# Fitting a minibinder to an HxlR-type protein

The binder covers an arginine-rich surface made of helices, strands and a proline-bearing loop. It belongs to an HTH hxlR-type domain-containing protein from Actinomycetes.

Target sequence: MRERIEEMADFCDVEVALAVLGGKWKLLIVKYLDTGPHRFGELKRAMPGITQRMLTRQLRELSDDGLVLRTAYAEAPPRTEYRLTPAGESLKSLICDFDRWGAWYRGHLRSLASEETPEPESAPAPPATSDRPRTAG

Starting minibinder, 69 residues: SEAERLVRDFLSEIRRNAKTPEEAQKVLSDGFGAFYDNVSVAAKSDKELYDALEDLFDQFEEIKKELAQ

Predicted structure:
Amino acid sequence: MRERIEEMADFCDVEVALAVLGGKWKLLIVKYLDTGPHRFGELKRAMPGITQRMLTRQLRELSDDGLVLRTAYAEAPPRTEYRLTPAGESLKSLICDFDRWGAWYRGHLRSLASEETPEPESAPAPPATSDRPRTAG
Amino acid sequence: SEAERLVRDFLSEIRRNAKTPEEAQKVLSDGFGAFYDNVSVAAKSDKELYDALEDLFDQFEEIKKELAQ
Repeated sequence: MRERIEEMADFCDVEVALAVLGGKWKLLIVKYLDTGPHRFGELKRAMPGITQRMLTRQLRELSDDGLVLRTAYAEAPPRTEYRLTPAGESLKSLICDFDRWGAWYRGHLRSLASEETPEPESAPAPPATSDRPRTAG
Repeated sequence: SEAERLVRDFLSEIRRNAKTPEEAQKVLSDGFGAFYDNVSVAAKSDKELYDALEDLFDQFEEIKKELAQ
């Protein structure tokens, strides 16, 4: 934790978010865990393009950053679950904004792919996001 | 350690049951969930767990290279 803070000491706020959440998989993992605890295999099946090795690394990094908690239950047979920490749960609104923008963007691309007449005046605006801007220095 | 034994046992299972890299990947994928749960309980720390998993994946890649010859 302390080494991670020092590593990001000169980052702007967006750089912090990218360092913690960047890549294809981490926000998807958080999205699935927002619905409840998941076992490794359930996460793997939800993301069939990820390898076991990559999922292991993503979960390790999310745990190291305090967003995800691994619990191993020494029952018969053993069971391991991942869940969000309170800090990880704070990402719910960000994931909702990502989903909303992604849905809008998919529709935008379908409009551009129409060969008849992509009409700019009819295109809906990008969806609004949380009102939490940070001025770049 | 018990985590190291579980890694050796799973690698042995892969070697016994695969003649091609594709078959090795299938054996890994089919067995990884149970292996993961067992090694997660056996490891005494997160470091031991992730070291064991990296060792598994490193040796798995060597097995695939051997089978590709």

The binder's helix 2 lies against target R39, F40 and the stretch from A74 to Y82. Its helix 3 follows the target helix carrying Q52, R53, T56, R57 and R60, and reaches R70 on a strand. All structures and outcomes here come from computation, and none has been measured. Each round applies one or more swaps to the incumbent, the best design so far.

## Helix 2 and the target's loops and strands

Does predicted binding rise after N38Y? Yes, it rises, and this design becomes the incumbent. Binder N38 only grazes target P78, whereas tyrosine rests against it. Aromatic rings pair well with proline, which probably explains the gain.

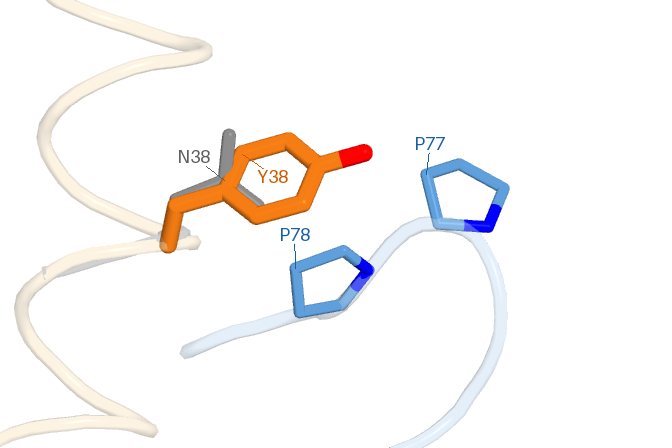
N38Y beside target P77 and P78, with the old side chain gray, the new one orange and target residues blue. In every panel, a dashed line is a polar contact in that particular model; only those that persist from model to model count as bonds in the text.

Does Y38A leave modelled binding unchanged? No, it goes down. Alanine hardly reaches target P78, and a new contact between binder V41 and target A72 apparently cannot make up for the missing ring.

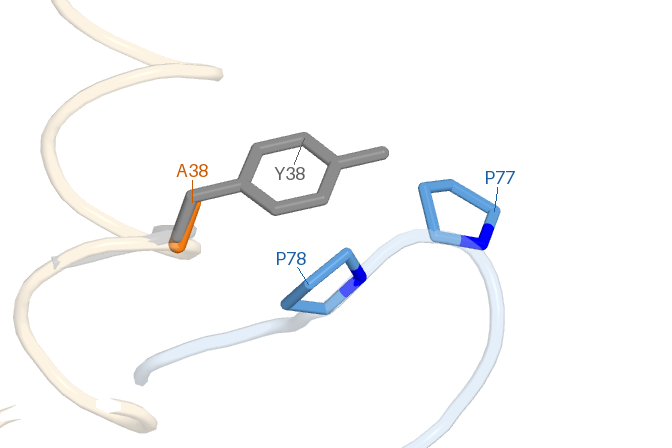
Y38A beside target P77 and P78.

Before Y38T + D46T goes on an order sheet, is it expected to hurt binding? Yes, predicted binding suffers. T38 loses most of the contact with target P78, while T46, on helix 3, gives up a salt bridge to target R70. Either loss could matter, and the incumbent keeps Y38 and D46.

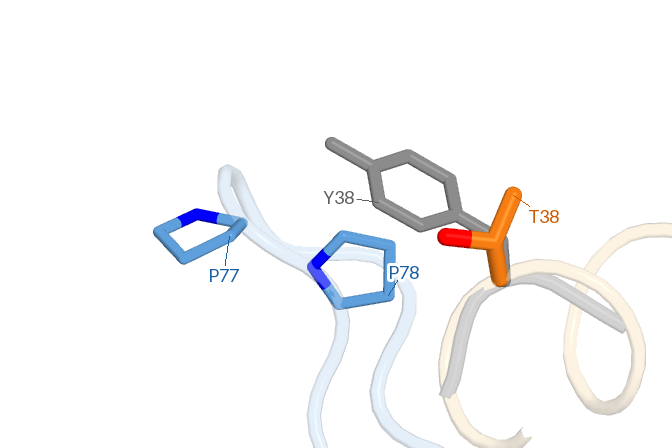
Y38T beside target P77 and P78.

Does computed binding rise after D37Y? No, it falls sharply. Binder D37 forms a salt bridge with target R39, lies against P78 and R79, and hydrogen-bonds to both the backbone and side chain of T80. Tyrosine touches target A72 and P78 but makes none of those polar links, suggesting that this site needs a small, charged acceptor.

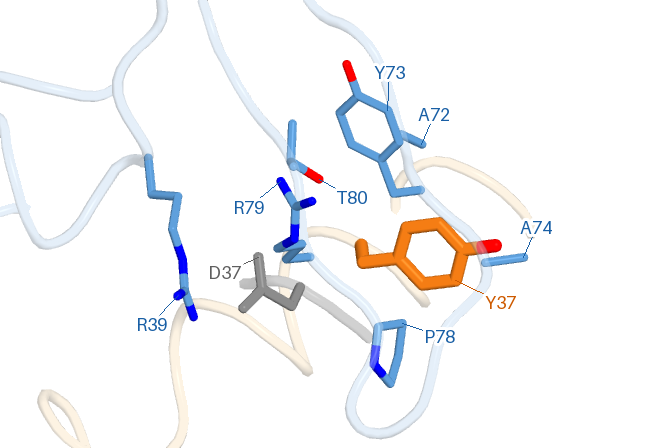
D37Y among target R39, A72, P78, R79 and T80.

Does S29D + S40V leave predicted binding unchanged? No, it goes up, and both swaps join the incumbent. D29 hydrogen-bonds to target Q52, which serine scarcely reaches. V40 trades serine's hydrogen bonds with target R70 and T80 for packing against both residues. Either the longer polar reach or the added nonpolar surface could be responsible.

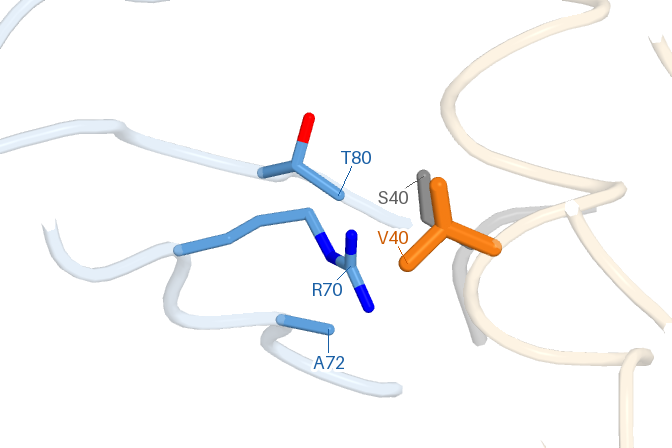
S40V beside target R70, A72 and T80.

Would ordering D37R mean weaker expected binding? Yes, predicted binding suffers badly. Arginine puts a positive charge beside target R39 and loses the hydrogen bonds to T80. Repulsion probably adds to the damage, although the tyrosine result suggests that losing aspartate's network is costly in itself.

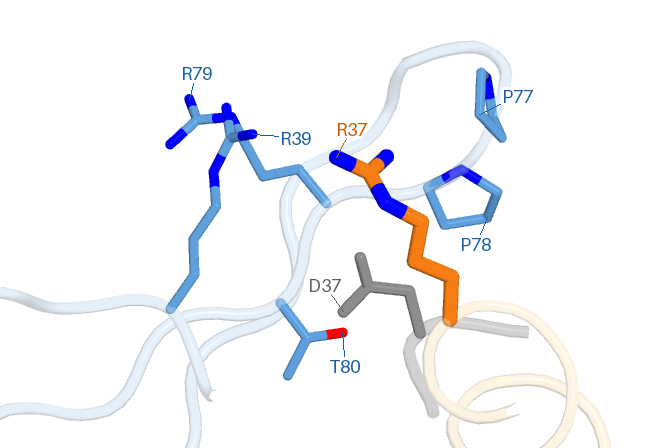
D37R near target R39, P78, R79 and T80.

## The target's helical face and the neighboring strands

Does modelled binding rise after Y38V + L49Q + Y50Q? No, it falls. V38 still meets target P78 but loses the P77 contact that tyrosine makes in this incumbent. On helix 3, Q49 gains a hydrogen bond to target R70, while Q50 loses one and leaves target T56, keeping only R60. Removing two rings plausibly outweighs the new bond.

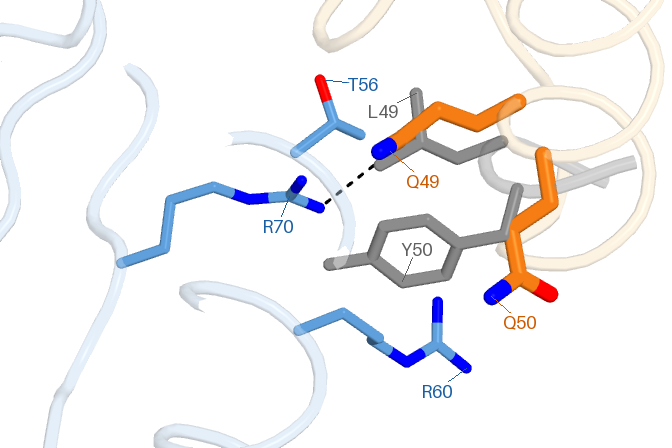
Y50Q and L49Q near target T56, R60 and R70.

Does F57W leave computed binding unchanged? No, it goes down. Both rings sit against target Q52, R53 and T56, so the local contacts do not explain the drop. Binder D29 loses its hydrogen bond to target Q52, perhaps because the larger ring disturbs that residue.

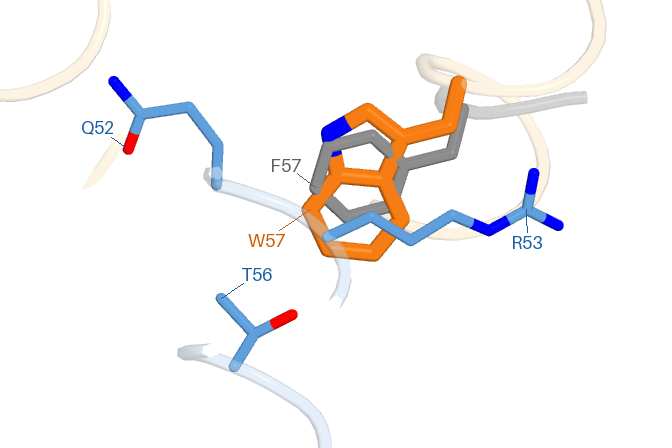
F57W against target Q52, R53 and T56.

Before V40L is ordered, should we expect it to hurt? Yes, predicted binding drops steeply. Leucine keeps valine's contacts with target R70 and T80 and adds A72, yet binder F57 loses contact with target T56. The longer side chain may prop the binder away from the target, so an extra contact need not mean a better fit.

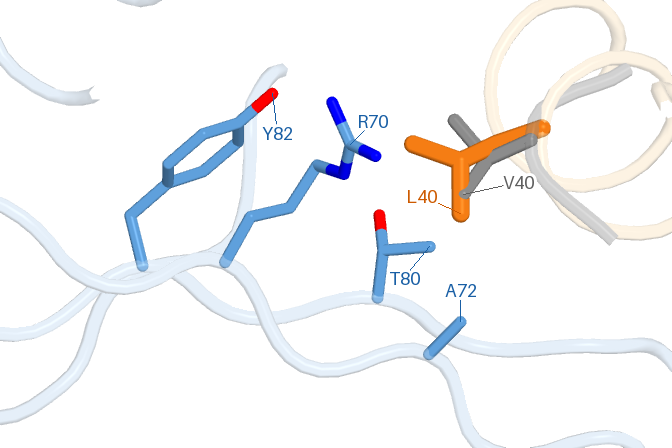
V40L among target R70, A72, T80 and Y82.

Does predicted binding rise after V40A + L49E + F57Y? No, it falls. A40 nearly loses touch with target R70 and T80. E49 forms a salt bridge with R70, but binder D46 and Y50 lose their bonds to that arginine. Y57 keeps the ring's packing and adds hydrogen bonds to target T56 and the Q52 backbone. The new polar links seem not to repay the losses, though no single swap can be blamed.

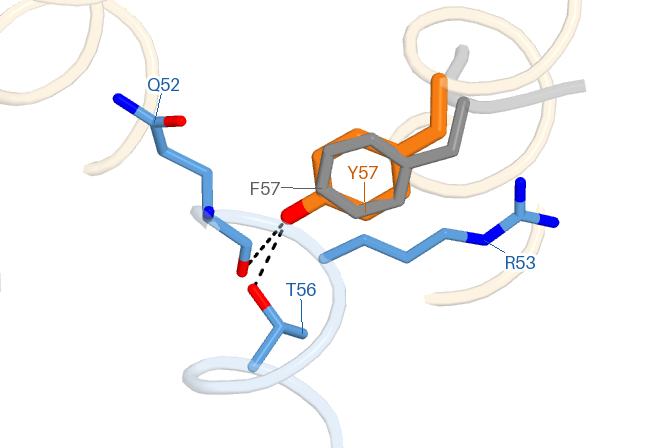
F57Y against target Q52, R53 and T56.

Does D46W + Y50E leave modelled binding unchanged? No, it goes far down. W46 spreads over target R60, S63 and R70 but forfeits the salt bridge to R70. E50 pairs with target R60, giving up tyrosine's packing on T56 and hydrogen bond to R70. Binder F57 also leaves T56. The acid and the ring seem better suited to their earlier positions.

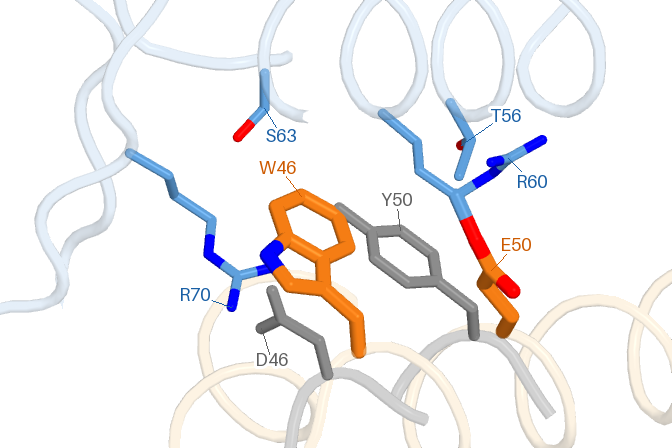
Y50E and D46W among target T56, R60, S63 and R70.

If D29T + F32Q were on the order sheet, would we expect it to hurt? Yes, computed binding suffers greatly. On helix 2, T29 preserves the hydrogen bond to target Q52. Q32 also stays against Q52, but loses phenylalanine's contact with target F40. That lost aromatic pairing is the likelier cause, although the swaps are not tested separately.

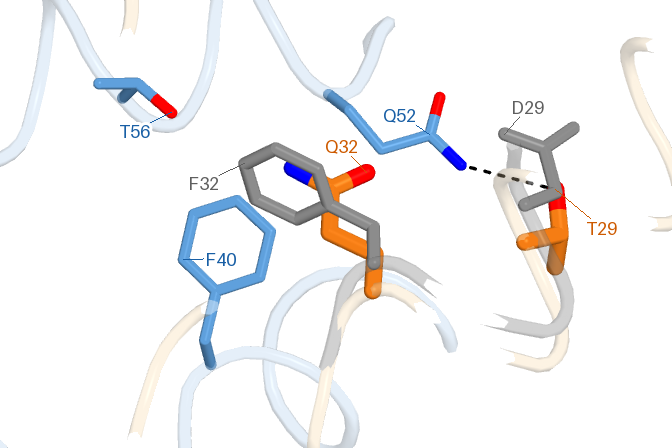
F32Q and D29T near target F40, Q52 and T56.

## Target R70 and the length of helix 3

Does predicted binding rise after V40S + D46E + L49F? Yes, it rises, and all three swaps enter the incumbent. The restored S40 hydrogen-bonds to target R70 and T80, E46 maintains the salt bridge to R70, and F49 lies against that arginine where leucine only brushes it. Elsewhere, binder Y50 shifts its hydrogen bond from target R70 to Y82, binder D51 and E54 gain salt bridges to target R60 and R57, and binder D29 loses its bond to target Q52. Surrounding arginine with a hydroxyl, an acid and a ring makes chemical sense, but the credit belongs to the combination.

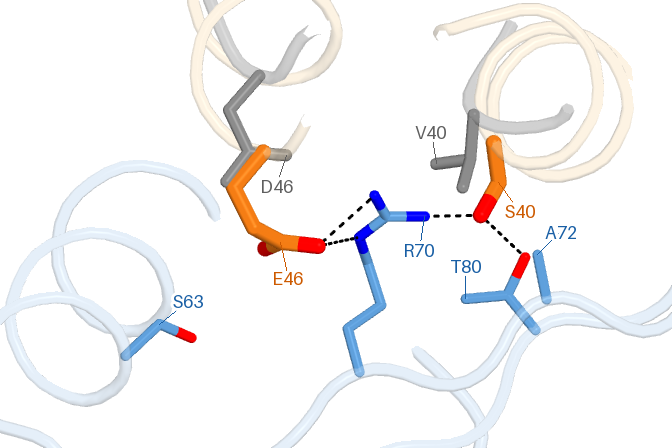
V40S and D46E near target S63, R70, A72 and T80.

Does F32L + Y50I leave computed binding unchanged? No, it drops a long way. In the incumbent, F32 meets target F40 and Q52, while Y50 meets target T56, R60 and Y82. The variant cannot be placed reliably on the target, so its contacts are unknown. Hydrophobic character alone seems insufficient at one or both positions.

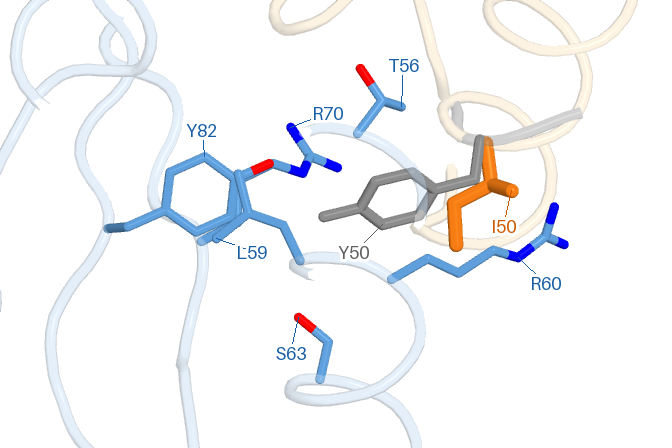
Y50I, with the variant overlaid on the earlier design's pose, near target T56, R60, R70 and Y82.

Before F49Q + L53T + D58W is ordered, is it predicted to hurt? Yes, modelled binding suffers severely. Q49 replaces ring packing on target R70 with a hydrogen bond, and T53 largely loses leucine's contact with target T56. W58 gives up the salt bridge to target R53 and finds no stable partner. Binder Y50 also loses target T56 and Y82, so the damage may be spread along helix 3.

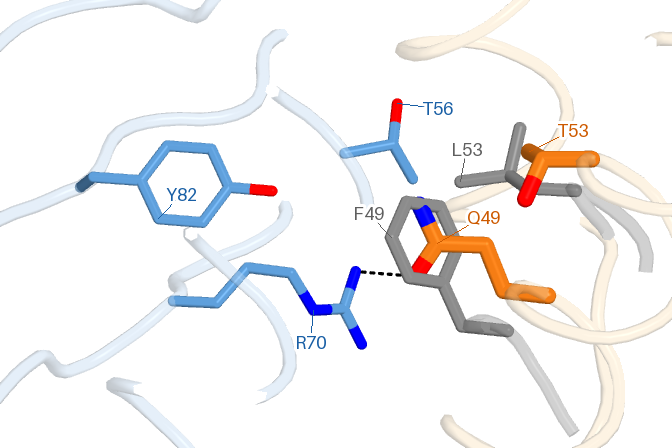
F49Q and L53T near target T56, R70 and Y82.

Does computed binding rise after E46D + D51W + E54W? No, it falls. D46 still pairs with target R70. W51 loses the salt bridge to target R60 and makes no lasting contact, while W54 leans on target R53 and R57 in place of two salt bridges. These arginines appear to favor opposite charge over bulk, though the shorter acid at 46 may contribute.

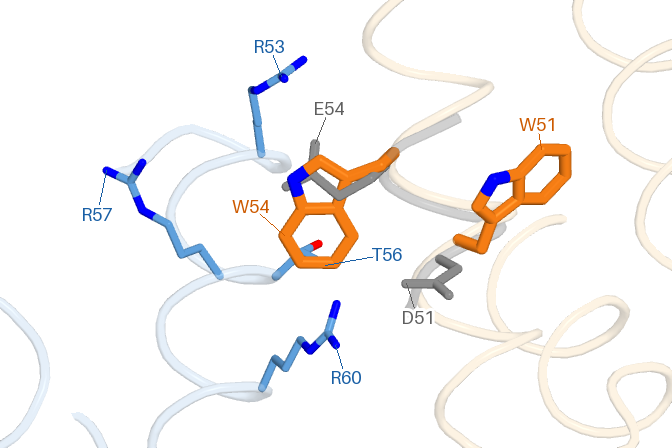
E54W and D51W near target R53, T56, R57 and R60.

## The whole interface

The best design comes from round 13 and is predicted to bind far better than the start, with a confidently modelled interface. It carries S29D + N38Y + D46E + L49F, with position 40 back at serine.

Final sequence: SEAERLVRDFLSEIRRNAKTPEEAQKVLDDGFGAFYDYVSVAAKSEKEFYDALEDLFDQFEEIKKELAQ

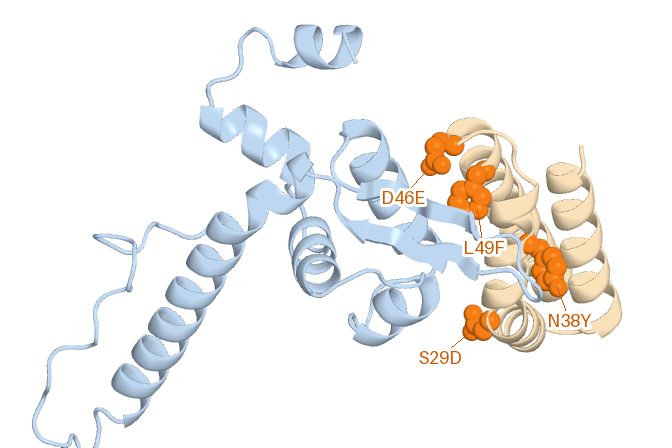
The final complex, with the target pale blue, the binder pale orange and side chains that differ from the start as orange spheres.

On binder helix 2, the predictions favor aspartate at 37 for target R39 and T80, tyrosine at 38 for target P78, and a compact residue at 40, serine or valine depending on its neighbors. Phenylalanine at 32, facing target F40, also appears important, though it is only changed alongside other swaps. Binder Y36 contacts target F40 and Y82 but is never varied.

On helix 3, they favor phenylalanine over tryptophan at 57. Combined swaps suggest keeping rings at 49 and 50, leucine at 53 against target T56, and acids at 46, 51, 54 and 58 opposite the target's arginines. The changes they discourage are a ring or positive charge at 37, leucine's extra bulk at 40, stripping rings from the interface, and trading salt bridges for tryptophan.